# Side-chain edits in a minibinder against plant glycerol-3-phosphate dehydrogenase

The target is the NAD(+)-dependent glycerol-3-phosphate dehydrogenase of a flowering plant (Mesangiospermae). Its site combines strands available for backbone pairing with hydrophobic side chains, bordered by polar and charged residues.

Target sequence: MVDTPLCPLKVVTNLQEAVWDADIVVNGLPSTETREVFEELSKYWKERISVPVIISLAKGIEASLDPIPRIITPTQMISSAAGVPTENILYLGGPNIASEIYNKEYANARICGSTKWRKPLAKFLRQPHFIVWDNSDIVTHEVMGGLKNVYAIGAGMVAALTNESATSKSVYFAHCTSEMIFITHLLTEQPEKLAGPLLADTYVTLLKGRNAWYGQMLAKGELRLDMGDSIKGKGMIQGISAVGAFFELLSQPSLSVLHPEENKQVAPAELCPILKRLYRILIKRGAPSGRHPPSPEGRNHERPS

Starting 67-residue minibinder: MDKKDKIIFFGKFRRRKRRISFIYEIEKEDAKDEEKFVKKVEKKVSPFVPDDPEVEEVDFKRRDTKD

Structure prediction before any mutation:
């Protein structure tokens, strides 16, 4: 337990002490930890008349292919794992950079979720340097949050291979955002599915962050694909698992779309060449030791050449 | 990858009479150096811990554990 002399923050590791009396729970875990932790936490809320409000910062996504292909977002993982009403679960996203917020530089965020909570929480979280907007489209924000991490790896590769060419980065941004917009409109149920400032958050993420760094290191040959997606000193490279989830979901025939030029039905992945290329690089070639294909020769359909 | 090299911690604090629990994962190596640990926690919670708090009315349902 760590106490600071001038901060009321108390650090604990006992699960019950941490959450039994919480009004608000902020989920800062990687998406891969979220389900298991919230299953455990929910045990301490069973006798409460009302459960806490949960604000998730997690950006990873999963795909469920059976019985029907669909995306599972971190807030959906929390809902199913903890049995918390969906109205009590919100997503808080960028565009922002943690060090800038800490240093009192102006930053923006979006709190996304139910009508009941989004506006009160936007007001509650607001600070002179931290402007919080509300939005009702939680799924679109989480999907875009996951996709940006996928395409950020590609941005790092482009930056390294082109020696930081501004024009090449700009062209990449235009193409990847076209794919991101297409995918988001396909996977979300709202008629107007693109939330405006998500492109600003994407722009920041493509220039900076762990996923872009990873892409750069791969392109320079300074990291190997078999090192997995958790890198010592850098943490989890969430774009790696996200590329697998999105590509495998978008390859399902039951999700077919009309090809804009060939007038025939195709899997949506056929309209996402950047995603397809990233999948071939990161998933088919880069399986970790326990995930590395033992016999790639007979399965060349996964390799572009 | 090396999950045994990480710990899950909970930051608890109050803001305007609301109890907030903040869940994060941190490298065990970073937790050994108390100054580094405190600095990382301060940065992670900064969106939620105001320097200039005001009393706000927010309609949160709060459970009393003895109800």
């Amino acid at each position: 337990m760590v106490d600071t002399p001038l901060c009321p923050l108390k650090v604990v590791t006992n699960l019950q002490e941490a959450v039994w009396d919480a009004d608000i729970v902020v989920n800062g875990l990687p998406s891969t930890e979220t389900r298991e932790v919230f299953e455990e936490l929910s045990k301490y809320w069973k006798e409460r008349i009302s459960v806490p409000v949960i604000i998730s910062l997690a950006k990873g996504i999963e795909a469920s292919l059976d019985p029907i292909p669909r995306i599972i977002t971190p807030t959906q993982m929390i809902s199913s794992a903890a049995g918390v009403p969906t109205e009590n679960i919100l997503y808080l996203g960028g565009p922002n950079i943690a060090s800038e917020i800490y240093n009192k530089e102006y930053a923006n965020a979006r709190i996304c979720g139910s009508t009941k909570w989004r506006k009160p929480l936007a007001k509650f979280l607001r600070q002179p340097h931290f402007i919080v907007w509300d939005n009702s489209d939680i799924v679109t924000h989480e999907v875009m949050g996951g996709l940006k991490n996928v395409y950020a790896i590609g941005a790092g590769m482009v930056a390294a291979l082109t020696n930081e060419s501004a024009t090449s980065k700009s062209v990449y941004f235009a193409h990847c955002t076209s794919e991101m917009i297409f995918i988001t409109h396909l996977l979300t149920e709202q008629p107007e599915k693109l939330a405006g400032p998500l492109l600003a958050d994407t722009y920041v993420t493509l220039l900076k962050g762990r996923n872009a760094w990873y892409g750069q290191m791969l392109a320079k040959g300074e990291l190997r694909l078999d090192m997995g997606d958790s890198i010592k000193g850098k943490g989890m490279i969430q774009g790696i698992s996200a590329v697998g989830a999105f590509f495998e979901l978008l390859s399902q025939p039951s999700l077919s779309v009309l090809h804009p030029e060939e007038n025939k039905q195709v899997a949506p992945a056929e309209l996402c060449p950047i995603l397809k290329r990233l999948y071939r690089i990161l998933i088919k070639r880069g399986a970790p030791s326990g995930r590395h294909p033992p016999s790639p020769e007979g399965r060349n359909h996964e390799r572009p050449s | 990858m090396d999950k045994k090299d990480k710990i899950i911690f909970f930051g608890k604090f109050r803001r305007r009479k609301r109890r907030i629990s903040f869940i994060y994962e941190i490298e065990k190596e970073d937790a050994k150096d108390e100054e580094k640990f405190v600095k990382k926690v301060e940065k992670k919670v900064s969106p939620f811990v105001p320097d200039d708090p005001e009393v706000e009315e927010v309609d949160f349902k709060r459970r009393d554990t003895k109800d």

Nothing here is measured: all structures are predicted, and every outcome rests on a model's scoring of the interface. Each step edits the best binder so far, called the parent, and only a superior variant replaces it.

## Step 1

Isoleucine 8 to leucine and isoleucine 20 to valine leave the design about level with its parent by the score. Binder Val20 still rests on target Ile24 and Phe124, suggesting that a smaller branched side chain suffices there, while binder Leu8 loosens its contact with target Leu29. Neither edit is kept.

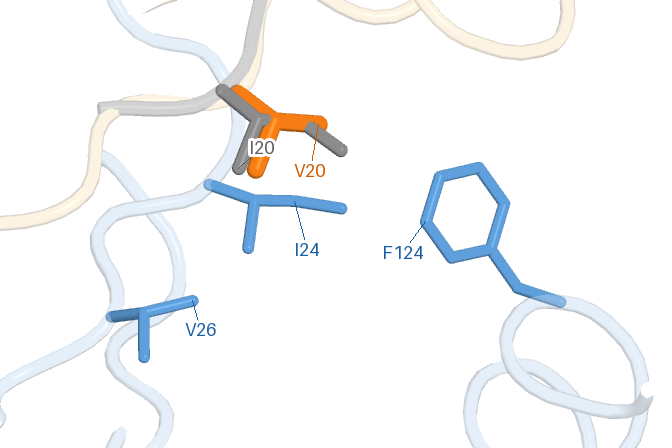
Isoleucine 20 to valine, with the old side chain gray, the new one orange, and target Ile24, Val26 and Phe124 blue. Only one of the repeated predictions is pictured each time, with dashes for its possible hydrogen bonds; the discussion ignores those that don't recur across predictions.

## Step 2

With methionine 1 to arginine, arginine 15 to tyrosine and arginine 62 to asparagine, the variant is inferior by the score. Binder Arg15 hydrogen-bonds to the backbone of target Phe124 and Arg126, whereas tyrosine only lies against Phe124, and the binder shifts. The other two positions have little or no target contact, so those lost bonds are a plausible cause.

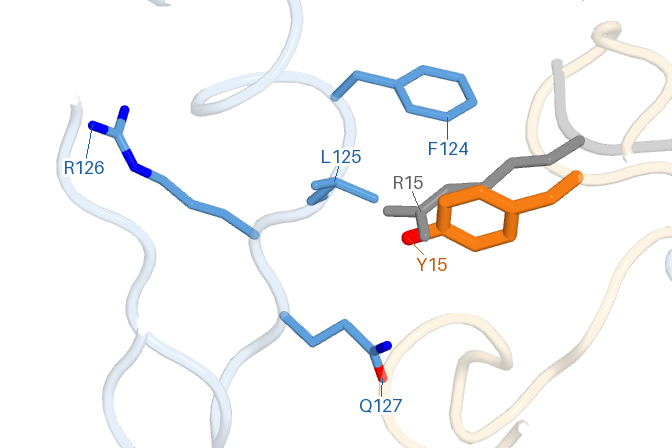
Arginine 15 to tyrosine, beside target Phe124, Leu125 and Arg126.

## Step 3

Aspartate 2 to asparagine, phenylalanine 10 to isoleucine and isoleucine 20 to tyrosine give a far inferior design. Binder Ile10 keeps the backbone bond to target Val12 but no longer reaches Val19 or Leu41. Binder Tyr20 still meets target Ile24 and Phe124, though its bulk may contribute to the binder's shift. Binder position 2 stays off the interface.

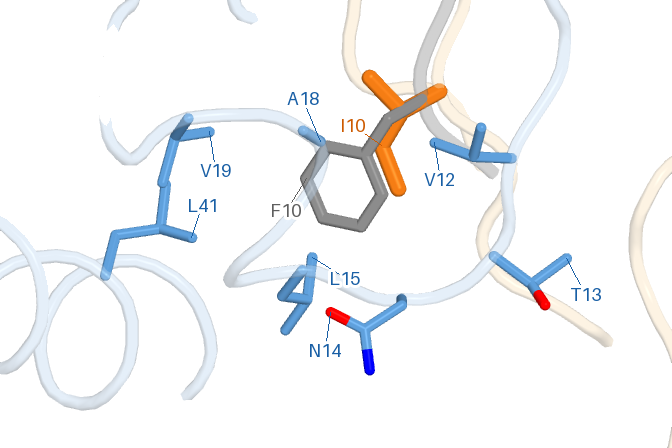
Phenylalanine 10 to isoleucine, among target Val12, Leu15, Val19 and Leu41.

## Step 4

The combination of isoleucine 23 to leucine, phenylalanine 37 to leucine and valine 58 to isoleucine is inferior by the score. Both leucines retain their predecessors' partners, and binder position 58 has no lasting contact. Yet the binder moves, and its Phe10 loses target Val19 and Leu41. The edited residues' own contacts do not explain the result.

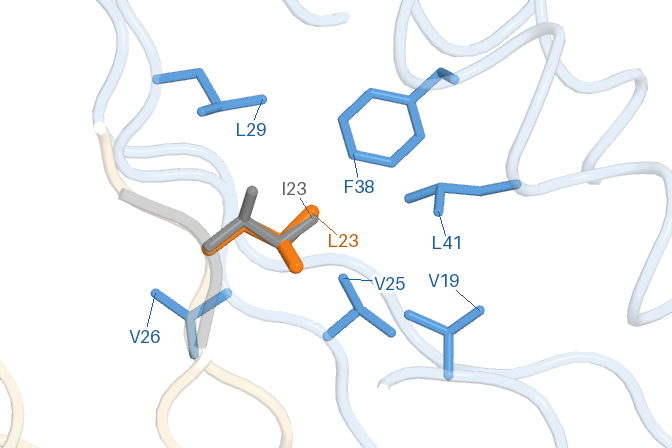
Isoleucine 23 to leucine, near target Val25, Leu29 and Phe38.

## Step 5

Lysine 12 to glutamate, paired with arginine 16 to methionine, proves inferior. Binder position 12 loses its salt bridge to target Asp21 and its hydrogen bonds to the backbone of Lys10 and Glu17. A carboxylate probably suits this acidic patch poorly. Binder Met16 also forfeits a hydrogen bond to the backbone of target Phe124, so the cost may be shared.

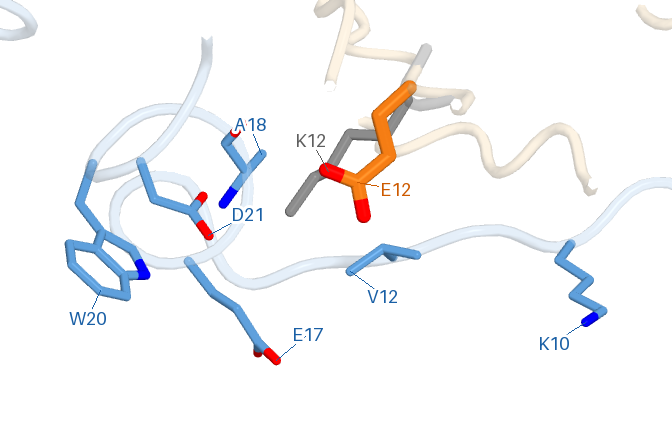
Lysine 12 to glutamate, with target Lys10, Glu17 and Asp21.

## Step 6

Editing phenylalanine 9 to histidine, aspartate 51 to phenylalanine and arginine 63 to lysine makes the design far inferior by the score. Binder position 51 trades a salt bridge with target Lys104 for packing against Lys104, Gln127 and His129. Binder His9 offers target Val11 a more polar ring, and the binder shifts. Either edit could matter, while binder Lys63 only grazes the target.

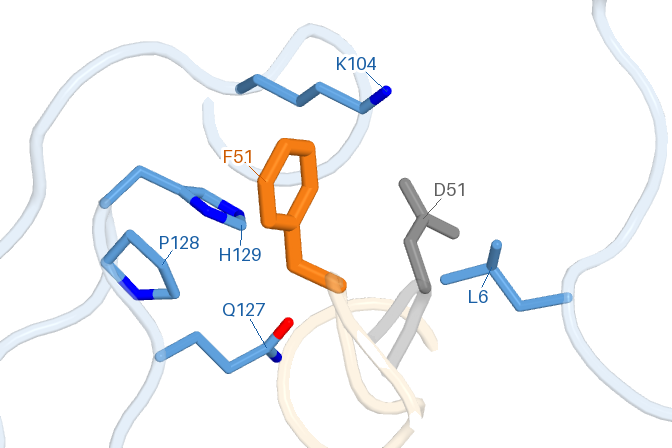
Aspartate 51 to phenylalanine, near target Lys104, Gln127 and His129.

## Step 7

Lysine 3 to aspartate and serine 21 to glutamate are together far inferior to the parent. Binder position 3 makes no stable contact. Binder Glu21 preserves strand pairing with target Ile24 and Val26, but loses serine's hydrogen bond to the Ala18 backbone and lies against Val19. Placing a charge in these hydrophobic surroundings is probably costly.

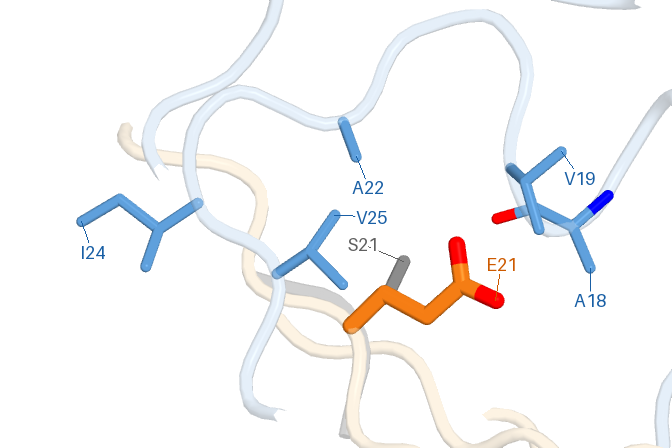
Serine 21 to glutamate, among target Ala18, Val19 and Ile24.

## Step 8

Lysine 43 to glutamate and aspartate 59 to serine yield a design that is superior by the score. In the binder's second helix, Glu43 keeps target Tyr102 and adds Ser99. Binder Ser59 brushes target Leu9 and Lys10, and binder Tyr24 gains target Leu57. Some hydrophobic packing disappears elsewhere, so the contacts give no clear explanation. Both edits carry forward.

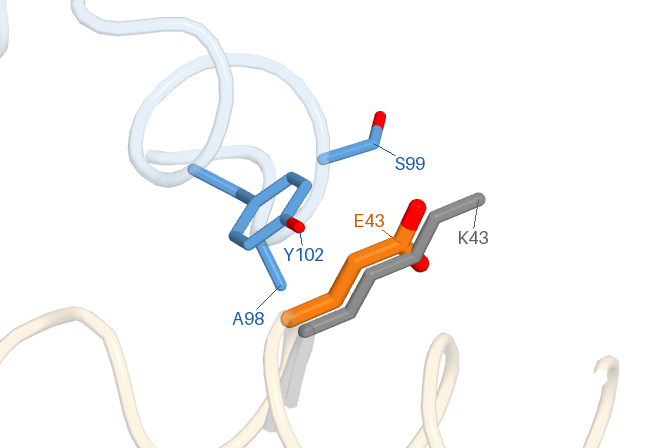
Lysine 43 to glutamate, beside target Ala98, Ser99 and Tyr102.

## Step 9

A variant with phenylalanine 13 to leucine, phenylalanine 22 to histidine and glutamate 43 to alanine is far inferior. Binder Ala43 touches target Ala98 in place of Ser99 and Tyr102, and binder His22 sets a polar ring against target Val26. Binder position 13 lacks steady contact in both designs. Binder Tyr24 and Phe48 also lose target Leu57, so several losses may add up.

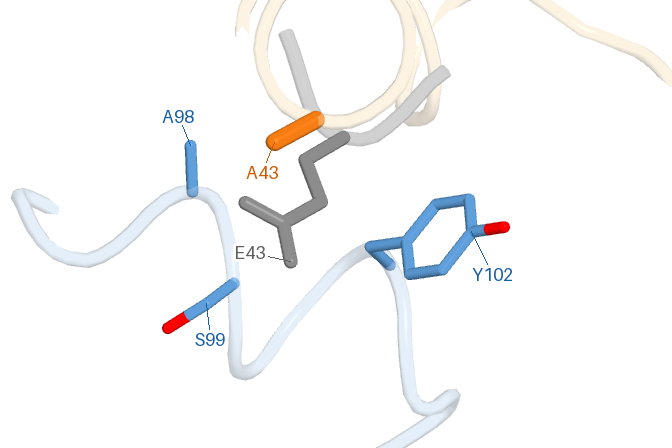
Glutamate 43 to alanine, beside target Ala98, Ser99 and Tyr102.

## Step 10

Arginine 15 to lysine with glutamate 25 to alanine is inferior by the score. Binder Lys15 still bonds to the backbone of target Phe124. Binder Ala25 keeps target Pro30 and removes a like-charge approach to Glu33, which would ordinarily help. The binder repositions, but these contacts leave the decline unexplained.

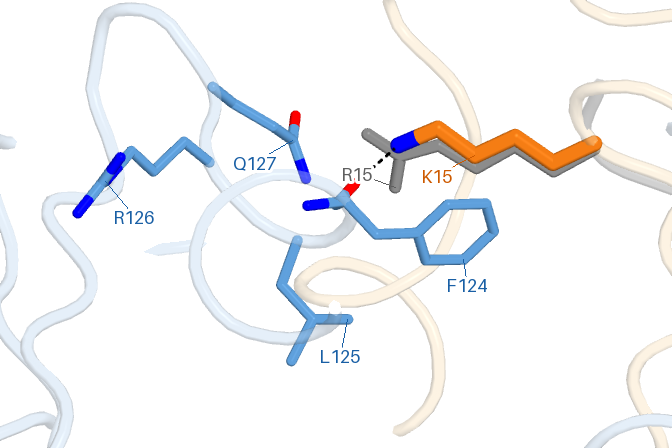
Arginine 15 to lysine, with target Phe124, Leu125 and Arg126.

## Step 11

After phenylalanine 10 to valine, serine 21 to leucine and glutamate 43 to histidine, the design is inferior. Binder Val10 scarcely reaches target Leu15 and Ala18, which the ring covers in the parent. Binder Leu21 exchanges a hydrogen bond for packing against target Val19, Ala22 and Val25, while binder His43 keeps the same partners. Lost reach at 10 or crowding at 21 may be responsible.

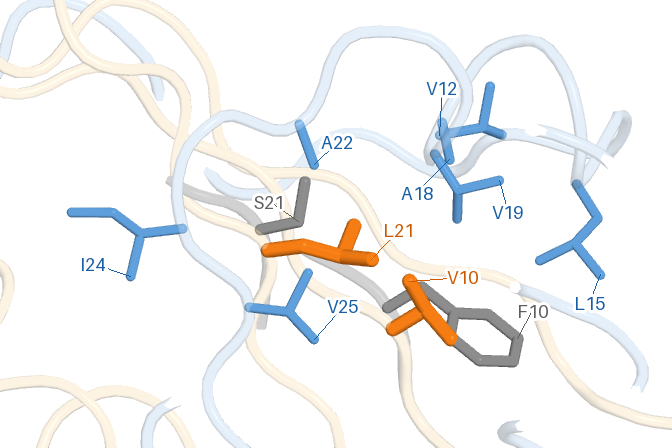
Serine 21 to leucine and phenylalanine 10 to valine, near target Leu15, Ala18 and Val19.

## Step 12

Phenylalanine 10 to tyrosine, serine 21 to alanine and glutamate 57 to threonine are jointly superior by the score. Binder Tyr10 spreads over target residues 12 to 15 and Ala18, and restores the backbone bond to Val12. Binder Ala21 nestles against target Ala18 and Val19. This added packing may outweigh the loss of serine's hydrogen bond and of the salt bridge from binder Glu57 to target Lys10. The variant becomes the parent.

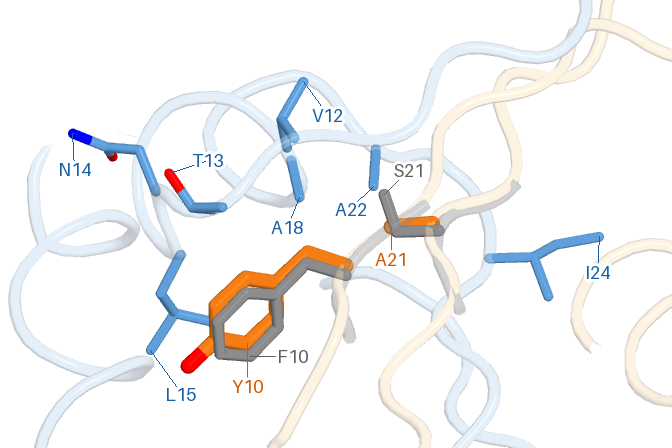
Serine 21 to alanine and phenylalanine 10 to tyrosine, near target Val12, Asn14, Leu15 and Ala18.

## Step 13

Tyrosine 10 to tryptophan, isoleucine 23 to glutamine and tyrosine 24 to threonine produce a far inferior variant. Binder Trp10 reaches target Val37 and Leu41 but loses the Val12 backbone bond. Binder Gln23 hydrogen-bonds to target Asn27 while shedding hydrophobic contacts, and binder Thr24 loses target Val26 and Leu57. The binder shifts, plausibly because both strands are disturbed.

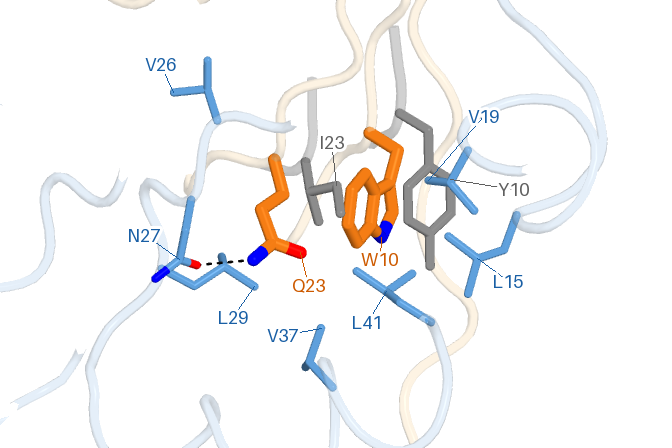
Isoleucine 23 to glutamine and tyrosine 10 to tryptophan, among target Leu15, Asn27, Val37 and Leu41.

## Step 14

Lysine 12 to isoleucine plus isoleucine 23 to leucine is inferior by the score. Binder Ile12 keeps its backbone pairing with target Lys10 and gains Val12, but gives up the Asp21 salt bridge. Binder Leu23 swaps target Leu15 and Val37 for Phe38. This leucine also accompanies the decline in step 4, hinting that isoleucine's branching fits better, although neither step isolates it.

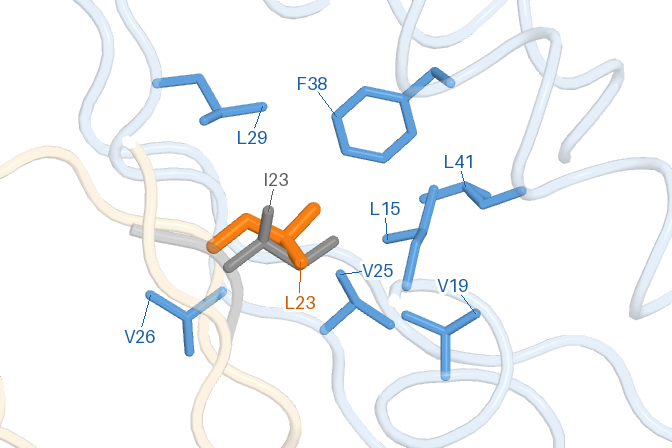
Isoleucine 23 to leucine, among target Leu15, Val25, Leu29 and Phe38.

## Step 15

With glycine 11 to tryptophan, isoleucine 23 to tryptophan and serine 46 to valine, the design is far inferior. The binder cannot be placed reliably, so its new contacts are unknown. In the parent, Gly11 and Ile23 lie in strands paired with the target, where large indole rings may not fit.

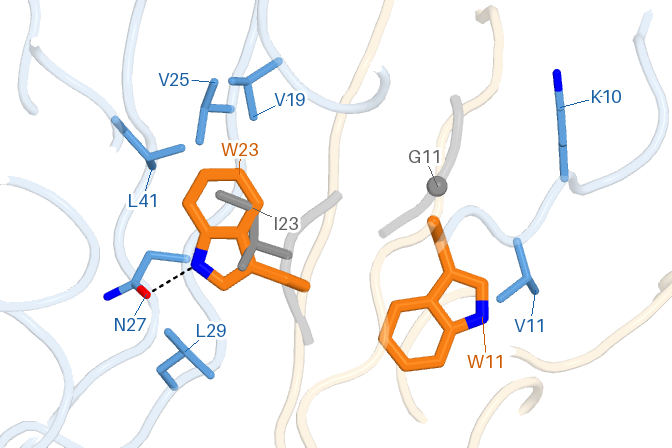
Isoleucine 23 to tryptophan and glycine 11 to tryptophan, with target Lys10, Val11, Val25 and Leu29.

## Step 16

Lysine 12 to isoleucine, arginine 19 to lysine and glutamate 54 to proline make the design superior by the score. Binder loop position 54, previously without stable contact, now rests on target Leu6 and Pro8 and forms a backbone bond with Leu9. Proline's rigidity may help settle this loop.

Binder Ile12 again gains target Val12 and loses Asp21. Binder Lys19 drops a salt bridge to target Asp23, keeps the one to Asp21, and bonds to the backbone of Glu17 and Ala18, perhaps taking over the role of binder Lys12. Since Ile12 also appears in step 14, its accompanying edits probably make the difference. All three edits are kept.

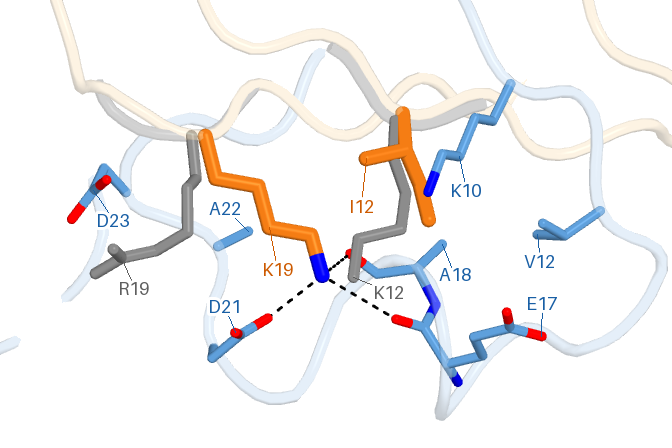
Arginine 19 to lysine and lysine 12 to isoleucine, beside target Val12, Glu17, Asp21 and Asp23.

## Step 17

Glutamate 25 to asparagine, serine 46 to arginine and threonine 57 to serine are far inferior by the score. Binder Asn25 replaces a like-charge approach to target Glu33 with a hydrogen bond. However, binder Arg46 loses target Tyr102 and the bond to Gln127, and binder Ser57 loses target Val11. These losses probably outweigh the new bond.

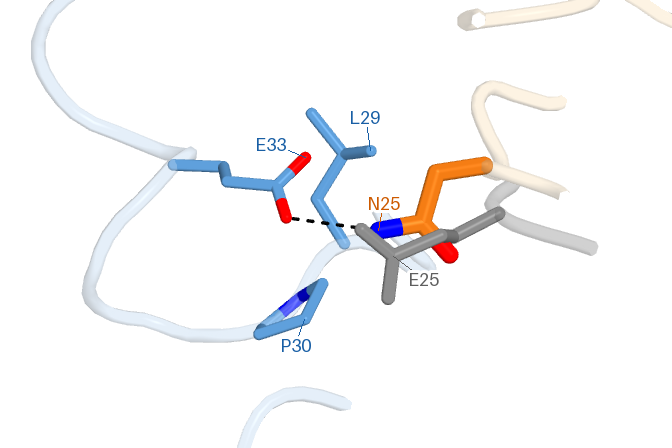
Glutamate 25 to asparagine, near target Leu29, Pro30 and Glu33.

## Final design and target preferences

The best design comes from step 16 and also carries the edits of steps 8 and 12. It is far superior to the start by the score, with a confidently predicted interface.

Final sequence: MDKKDKIIFYGIFRRRKRKIAFIYEIEKEDAKDEEKFVKKVEEKVSPFVPDDPPVETVSFKRRDTKD

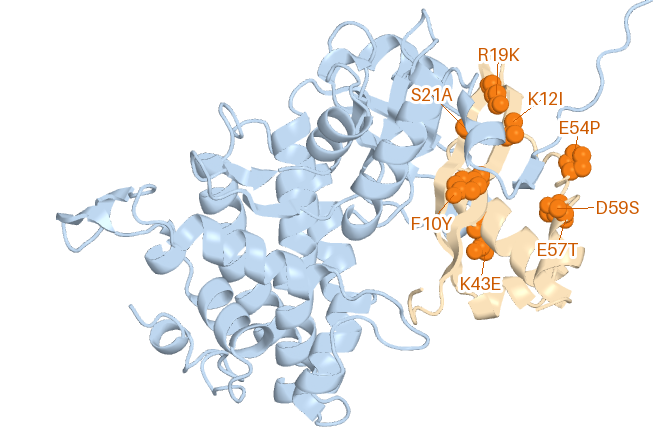
The final complex, with the target pale blue, the binder pale orange and side chains that differ from the start as orange spheres.

The predictions favor two binder strands paired with the target backbone: positions 10 and 12 with target Val12 and Lys10, and positions 19, 21 and 23 along target Asp23 to Gly28. Because edits come in groups, side-chain preferences are inferences. On the binder, they point to tyrosine or phenylalanine at 10, a compact branched residue at 20, alanine or serine at 21, isoleucine at 23 and aromatic rings at 22 and 24.

Around this core, the predictions favor binder Arg15 against the backbone of target Phe124, and a positive residue at binder position 19 facing target Asp21. Binder Glu43 and a small Ser46 suit the surface around target Tyr102, binder Phe48 covers the hydrophobic patch around target Leu57, and binder Pro54 meets the target's N-terminal segment.

Weaker predicted binding accompanies acidic residues at binder positions 12 or 21, added bulk at 11, 20, 21 or 46, aliphatic residues or tryptophan at 10, and every replacement tried at 23, so these are the edits to avoid.